Client: What surface does this minibinder cover?

Consultant: A largely helical patch of a bacterial carboxymuconolactone decarboxylase family protein, where aromatic and aliphatic side chains lie alongside loops and several acidic residues.

Client: Here is the target: MPNHPRVDAERYAEGVAKYREIYGPDLPLAEHGSSDFFDLMMGHLFGEVWTGEALPVATRRLLVMGVLAAQHEFDTLGIQFSNALRTGELTTDQVREVVIQLIPYVGYPSSGSLFRVSETAIANHGAVK

And the starting binder: GPKEVIEALAAKVDKNAPPALLFEYMFRNYYMGLAQLERELGRELTEEEQRELFEEAVKAFIRIWKAQQAQ

Computed backbone of the complex, before any changes:
């Protein structure tokens, strides 16, 4: 049968807690059981992968930033910068260092986009707090 | 409205992306949709409007996910 296994309530709740740690406490949720896609993300991606103890969340986020940069998904990368600043995973100096590190790998023509999304995240973080 | 904004953004998504990247793109579309609607309305969305927009983003990406599974 092609049905996905149901995610039990405990694994779902663990995934939700991690999801909110990574993307913020106020983001909306789909209800448990309302979507196979969302249940898979909460149960597996957040509940099993992101909860792994071998690497801290900050290190895992840097890996995701690298993937997004390689895909030229700079607006999506800006979301990660904002959340890394919110959690204290990165300081503003460290966000700028991430940009410096990424520029030669994504290509120097993309440097403007990287600067824009990183500096926007830095500015918004300072304005909120 | 929220459905039309999200549908337009979702139409541009790489529908073959792996599921974790689709989830990231869902957030991109939510935040881009939020910015677009706030510009059009000239005000911030209420919490209820934000929830409605996010639900539309989730629905759009559920459809993409299901289409991948059918292949």
């Amino acid at each position: 049968m092609p049905n996905h296994p149901r995610v039990d309530a405990e694994r779902y709740a663990e995934g939700v807690a991690k999801y909110r740690e990574i993307y913020g406490p106020d983001l909306p949720l789909a209800e448990h059981g309302s979507s196979d896609f969302f249940d898979l993300m909460m149960g597996h991606l957040f509940g099993e992968v992101w909860t792994g103890e071998a690497l801290p969340v900050a290190t895992r986020r840097l890996l995701v930033m690298g993937v997004l940069a390689a895909q030229h998904e700079f607006d999506t990368l800006g979301i990660q910068f904002s959340n890394a600043l919110r959690t204290g995973e990165l300081t503003t100096d460290q966000v700028r260092e991430v940009v410096i590190q990424l520029i030669p790998y994504v290509g120097y023509p993309s440097s403007g986009s990287l600067f824009r999304v990183s500096e926007t995240a830095i500015a918004n973080h300072g304005a909120v707090k | 409205g929220p459905k039309e904004v999200i549908e337009a953004l979702a139409a541009k998504v790489d529908k073959n992306a792996p599921p974790a990247l689709l989830f990231e793109y869902m957030f991109r579309n939510y935040y881009m949709g939020l910015a677009q609607l706030e510009r059009e309305l000239g005000r911030e969305l209420t919490e209820e409007e934000q929830r409605e927009l996010f639900e539309e983003a989730v629905k759009a990406f559920i459809r993409i996910w299901k289409a991948q599974q059918a292949q």

Consultant: All the structures and binding outcomes here are computed, not measured. Each variant is compared with the baseline, the best design so far.

Client: With glutamate in place of Ile62, would the binder hold on more firmly?

Consultant: Yes, far more firmly, by prediction. On the binder's third helix, isoleucine only rests against the target's Ser35. Glutamate hydrogen-bonds to that serine and the Asp36 backbone and touches Phe37, which apparently outweighs the nearby charge of Asp36. This variant becomes the baseline.

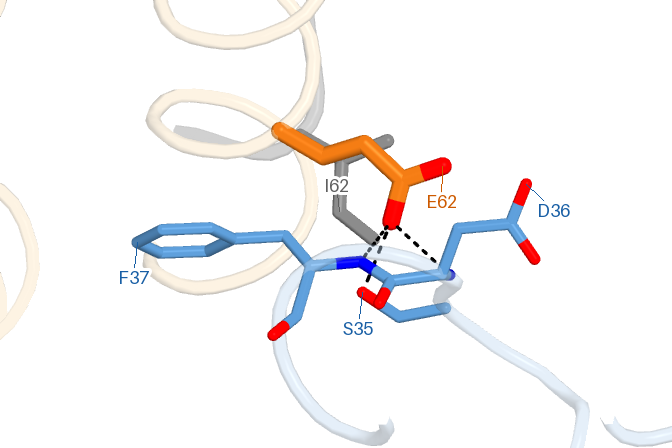
Glutamate in place of Ile62, with the old side chain gray, the new one orange, and target Ser35, Asp36 and Phe37 blue. Dashes in these pictures mark polar contacts in a single prediction; some don't hold up in repeat predictions, and the text doesn't count them.

Client: Good or bad for binding: tryptophans in place of Phe27 and Phe54?

Consultant: Bad, as modelled. Position 27, on the second helix, still meets target Tyr19, Tyr23 and Leu27; position 54, on the third, still meets Pro28, Leu29 and Phe38. The larger rings find no new partners and may crowd the old ones.

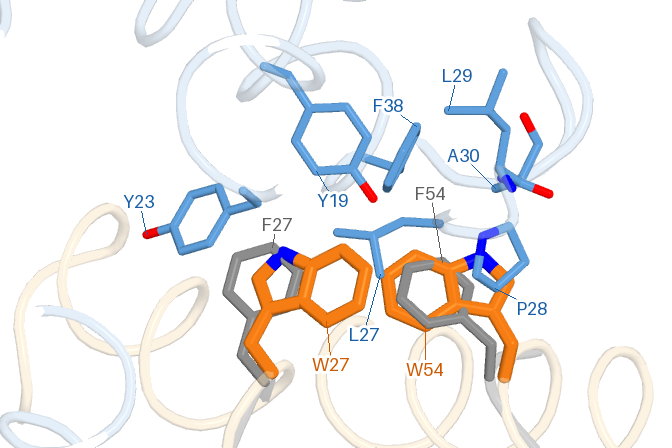
Tryptophans in place of Phe27 and Phe54, near target Tyr19, Tyr23, Pro28 and Phe38.

Client: How's binding affected by phenylalanine in place of Trp65?

Consultant: It isn't, really, in the prediction. Either ring on the third helix covers target Asp36, Phe37 and Leu40, so the smaller seems sufficient. Tryptophan stays.

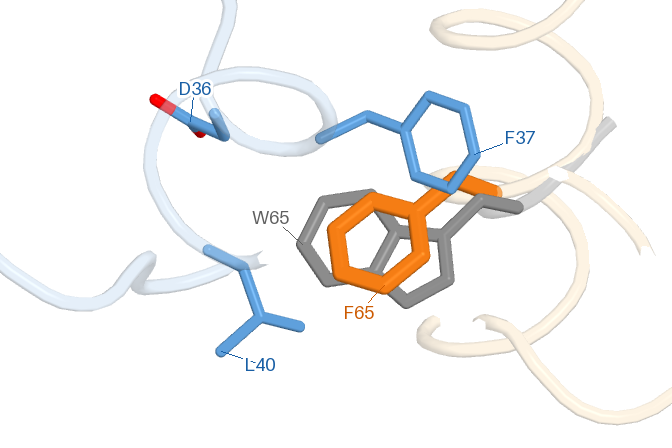
Phenylalanine in place of Trp65, beside target Asp36, Phe37 and Leu40.

Client: Would glutamate in place of Arg28 and arginine in place of Phe54 tighten the hold?

Consultant: No, the predicted hold is looser. Position 28 loses its salt bridge to target Glu73 and puts a negative charge near Asp75. Arginine at 54 keeps target Pro28 but loses Leu29 and Phe38. Either change could be responsible.

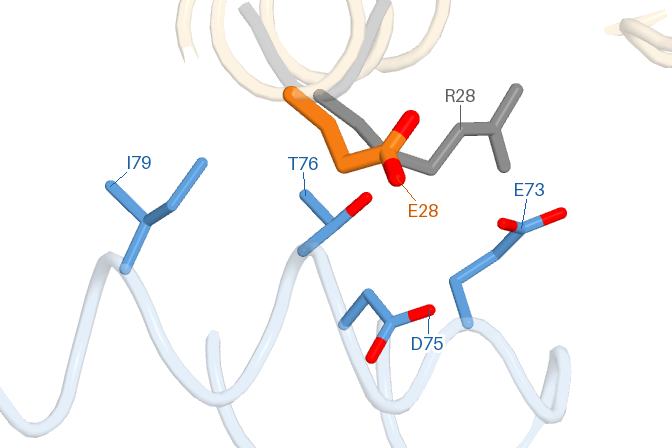
Glutamate in place of Arg28, near target Glu73, Asp75, Thr76 and Ile79.

Client: Good or bad: serine in place of Leu21 and tryptophan in place of Phe54?

Consultant: Very bad for predicted binding. Serine trades a hydrophobic contact with target Val67 for a hydrogen bond to Gln71, and tryptophan adds one to the Leu29 backbone. These bonds may not repay the lost packing or extra bulk.

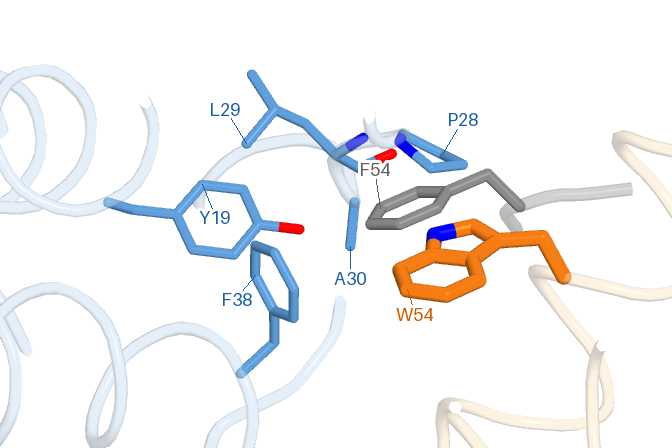
Tryptophan in place of Phe54, beside target Pro28, Leu29 and Phe38.

Client: How's binding affected by histidine in place of Tyr25 and aspartate in place of Glu62?

Consultant: Hardly at all, as computed. Histidine still lies against target Glu73, while aspartate hydrogen-bonds to Ser35 and the backbone of Asp36 and Phe37. Either acid seems to suit this spot, and the baseline stands.

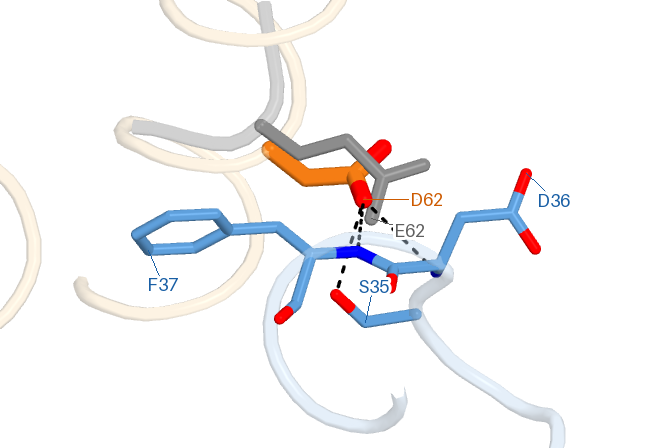
Aspartate in place of Glu62, beside target Ser35, Asp36 and Phe37.

Client: Would the binder grip harder with alanine in place of Leu22 and glycine in place of Phe54?

Consultant: No, its expected grip is far weaker. Leu22 only grazes target Phe37, so the likelier cause is losing the ring against target Pro28, Leu29 and Phe38. Glycine may also loosen the helix, and the binder's Glu62 loses its bond to the target backbone.

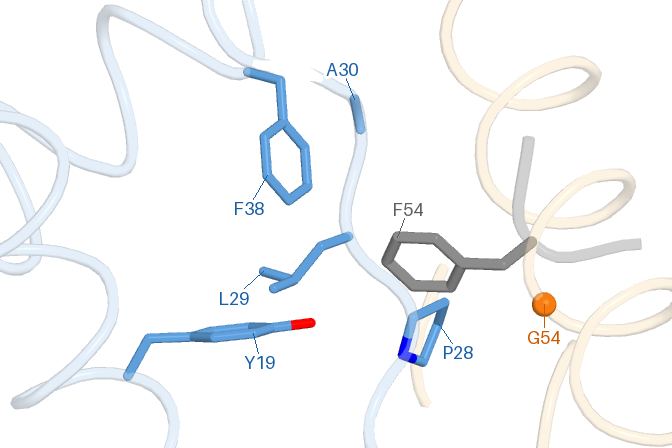
Glycine in place of Phe54, near target Pro28, Leu29 and Phe38.

Client: Good or bad for binding: isoleucine in place of Phe61?

Consultant: Neither, by prediction. Both reach target Phe37 from the third helix, suggesting this hydrophobic contact needs no ring. The change isn't kept.

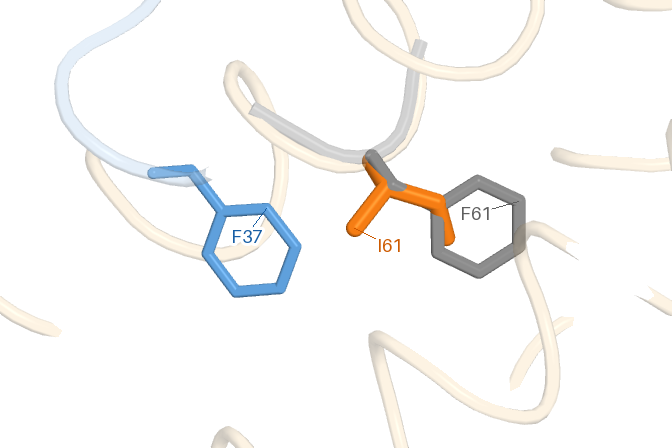
Isoleucine in place of Phe61, beside target Phe37.

Client: How's binding affected by glutamate in place of Phe23?

Consultant: Very negatively, as modelled. This second-helix ring nestles among target Tyr19, Phe37, Phe38, Met41, Met42 and Phe46. Burying a charge there is probably costly, though the variant can't be placed reliably enough to describe its contacts.

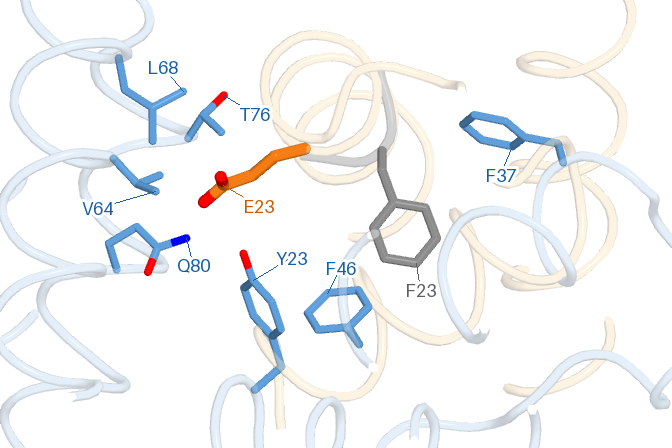
Glutamate in place of Phe23, overlaid on the baseline's pose, with target Tyr23, Phe37 and Phe46.

Client: With serine in place of Glu24 and alanine in place of Trp65, would it hold more firmly?

Consultant: No, less firmly, the prediction says. Serine seems too short for glutamate's hydrogen bonds to target Tyr23 and Gln80. Alanine keeps target Phe37 but gives up Asp36 and Leu40. The two losses can't be separated.

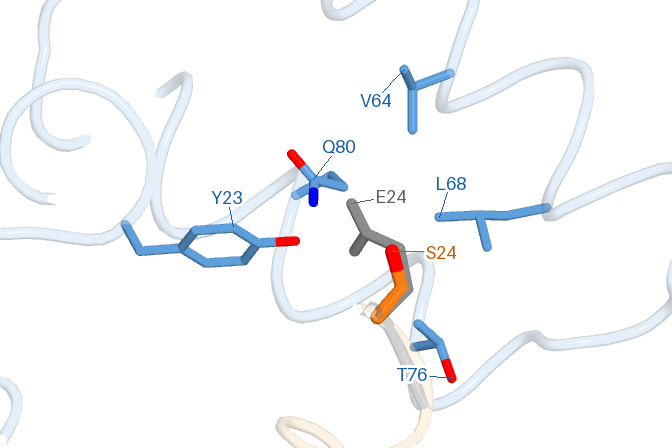
Serine in place of Glu24, near target Tyr23, Leu68 and Gln80.

Client: Good or bad: arginine in place of Tyr25 and tryptophan in place of Phe54?

Consultant: Bad for computed binding. Arginine adds a salt bridge where tyrosine simply touches target Glu73, but position 54 loses target Leu29. Tryptophan there again accompanies a decline, which casts suspicion on it without proving anything.

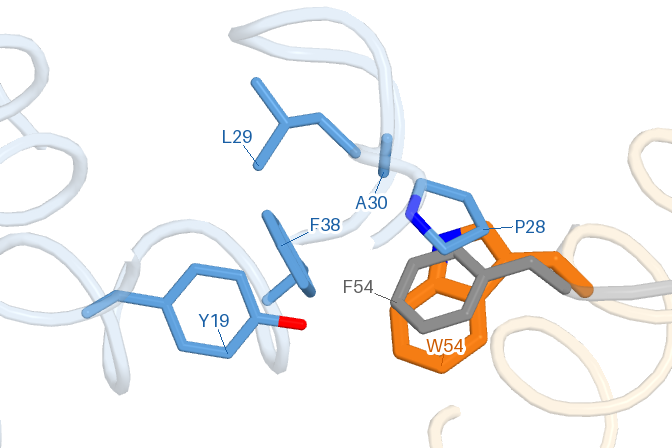
Tryptophan in place of Phe54, with target Pro28, Leu29 and Phe38.

Client: How's binding affected by lysine in place of Tyr25 and valine in place of Phe54?

Consultant: Negatively, in the model. Lysine also forms a salt bridge with target Glu73, while valine reaches Pro28 but misses Leu29 and Phe38. The charge pair probably can't compensate for the missing ring.

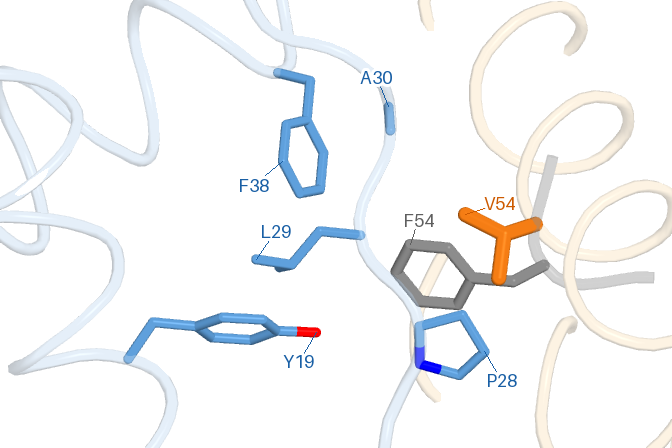
Valine in place of Phe54, near target Pro28, Leu29 and Phe38.

Client: Would leucine in place of Arg28 give a firmer hold?

Consultant: No, the expected hold is about as firm as before. Leucine lies against target Asp75 and Ile79, without arginine's Thr76 contact or Glu73 salt bridge. That bridge looks dispensable, though arginine remains in the baseline.

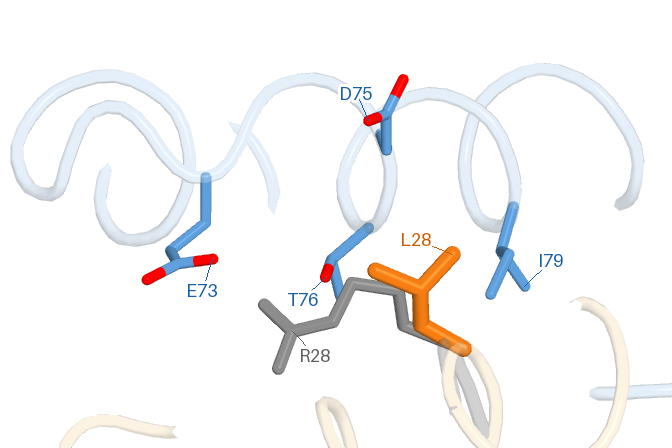
Leucine in place of Arg28, near target Glu73, Asp75 and Ile79.

Client: Good or bad: glutamate in place of Tyr25 and tyrosine in place of Trp65?

Consultant: Bad, by prediction. Tyrosine at 65 preserves the contacts with target Asp36, Phe37 and Leu40. Glutamate replaces a neutral ring beside target Glu73, making repulsion the more plausible cause.

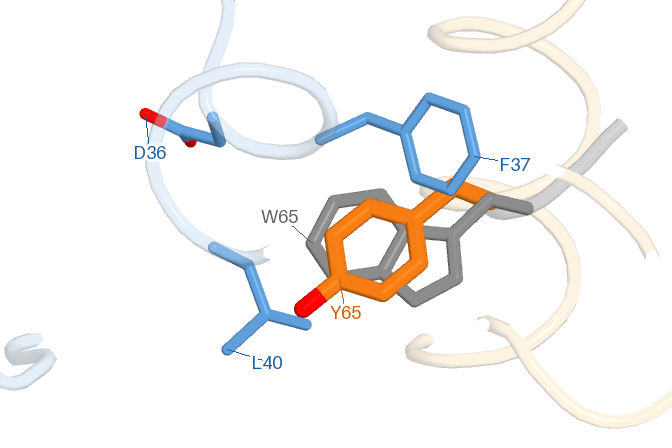
Tyrosine in place of Trp65, beside target Asp36, Phe37 and Leu40.

Client: How's binding affected by tyrosine in place of Ala20 and tryptophan in place of Phe23?

Consultant: Very negatively, as computed. Alanine touches only target Leu45; tyrosine adds Leu40, Met41 and a hydrogen bond to His44. Tryptophan keeps phenylalanine's partners and gains Leu45. These contacts don't explain the drop, though overfilling is possible.

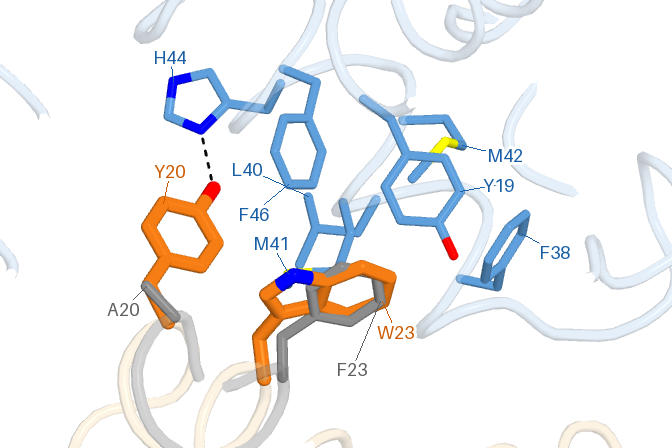
Tyrosine in place of Ala20 and tryptophan in place of Phe23, among target Phe38, Met41, His44 and Phe46.

Client: With isoleucine in place of Phe27 and glutamine in place of Arg51, would it hold more firmly?

Consultant: Yes, more firmly, as predicted. Isoleucine keeps target Tyr23 and Leu27 and exchanges Tyr19 for Ile79. On the third helix, arginine only skims target Pro28, whereas glutamine hydrogen-bonds to the Leu29 backbone. The binder's Arg28 also gains a hydrogen bond to target Thr76. Either change may drive the gain, and both enter the baseline.

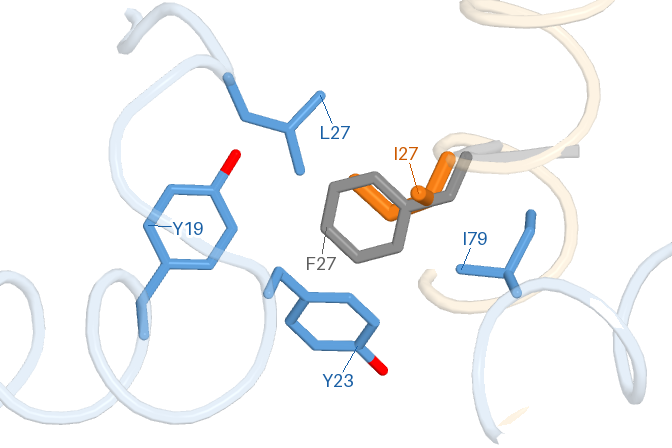
Isoleucine in place of Phe27, among target Tyr19, Tyr23, Leu27 and Ile79.

Client: Good or bad for binding: valine in place of Ile27?

Consultant: Neither, as modelled. Both branched side chains meet target Tyr23, Leu27 and Ile79, so the extra carbon seems to matter little. Isoleucine stays.

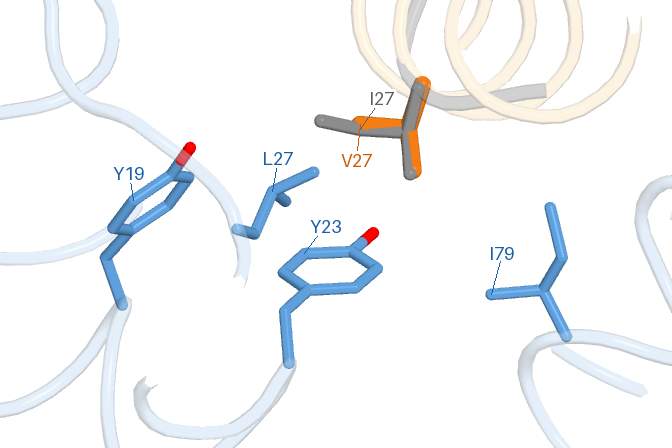
Valine in place of Ile27, among target Tyr23, Leu27 and Ile79.

Client: Which variant ranks highest overall?

Consultant: The one carrying Ile27, Gln51 and Glu62, predicted to bind far better than the start: GPKEVIEALAAKVDKNAPPALLFEYMIRNYYMGLAQLERELGRELTEEEQQELFEEAVKAFERIWKAQQAQ

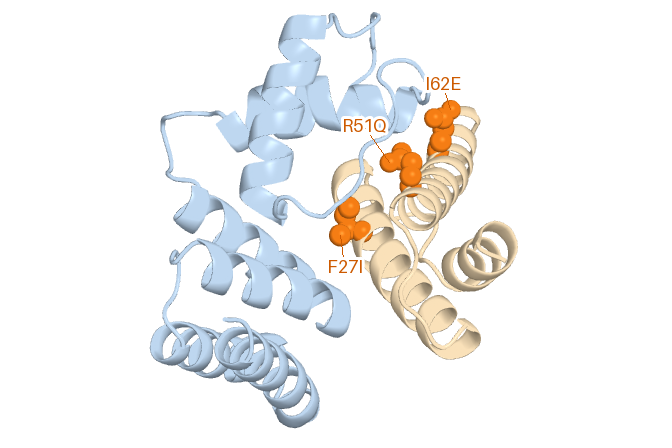
The final complex, with the target pale blue, the binder pale orange, and side chains that differ from the start as orange spheres.

Client: So what does this target want from a binder?

Consultant: The predictions favor a hydrophobic center of well-fitted side chains: Phe23 in the target's aromatic and methionine pocket, Phe54 against target Pro28, Leu29 and Phe38, and isoleucine or valine at 27. Every variant replacing Phe54 fares worse, though each carries a second change.

Around that center they favor hydrogen bonds, most clearly from an acid at binder position 62 to target Ser35 and the adjoining backbone, and possibly from the binder's Glu24 and Gln51. There is latitude for phenylalanine at 65, isoleucine at 61 and leucine at 28.

They argue against a charge at 23 and, judging from paired changes, against enlarging 20 and 23 together, resizing 54, or placing acids at 25 or 28, which face the target's Glu73 and Asp75.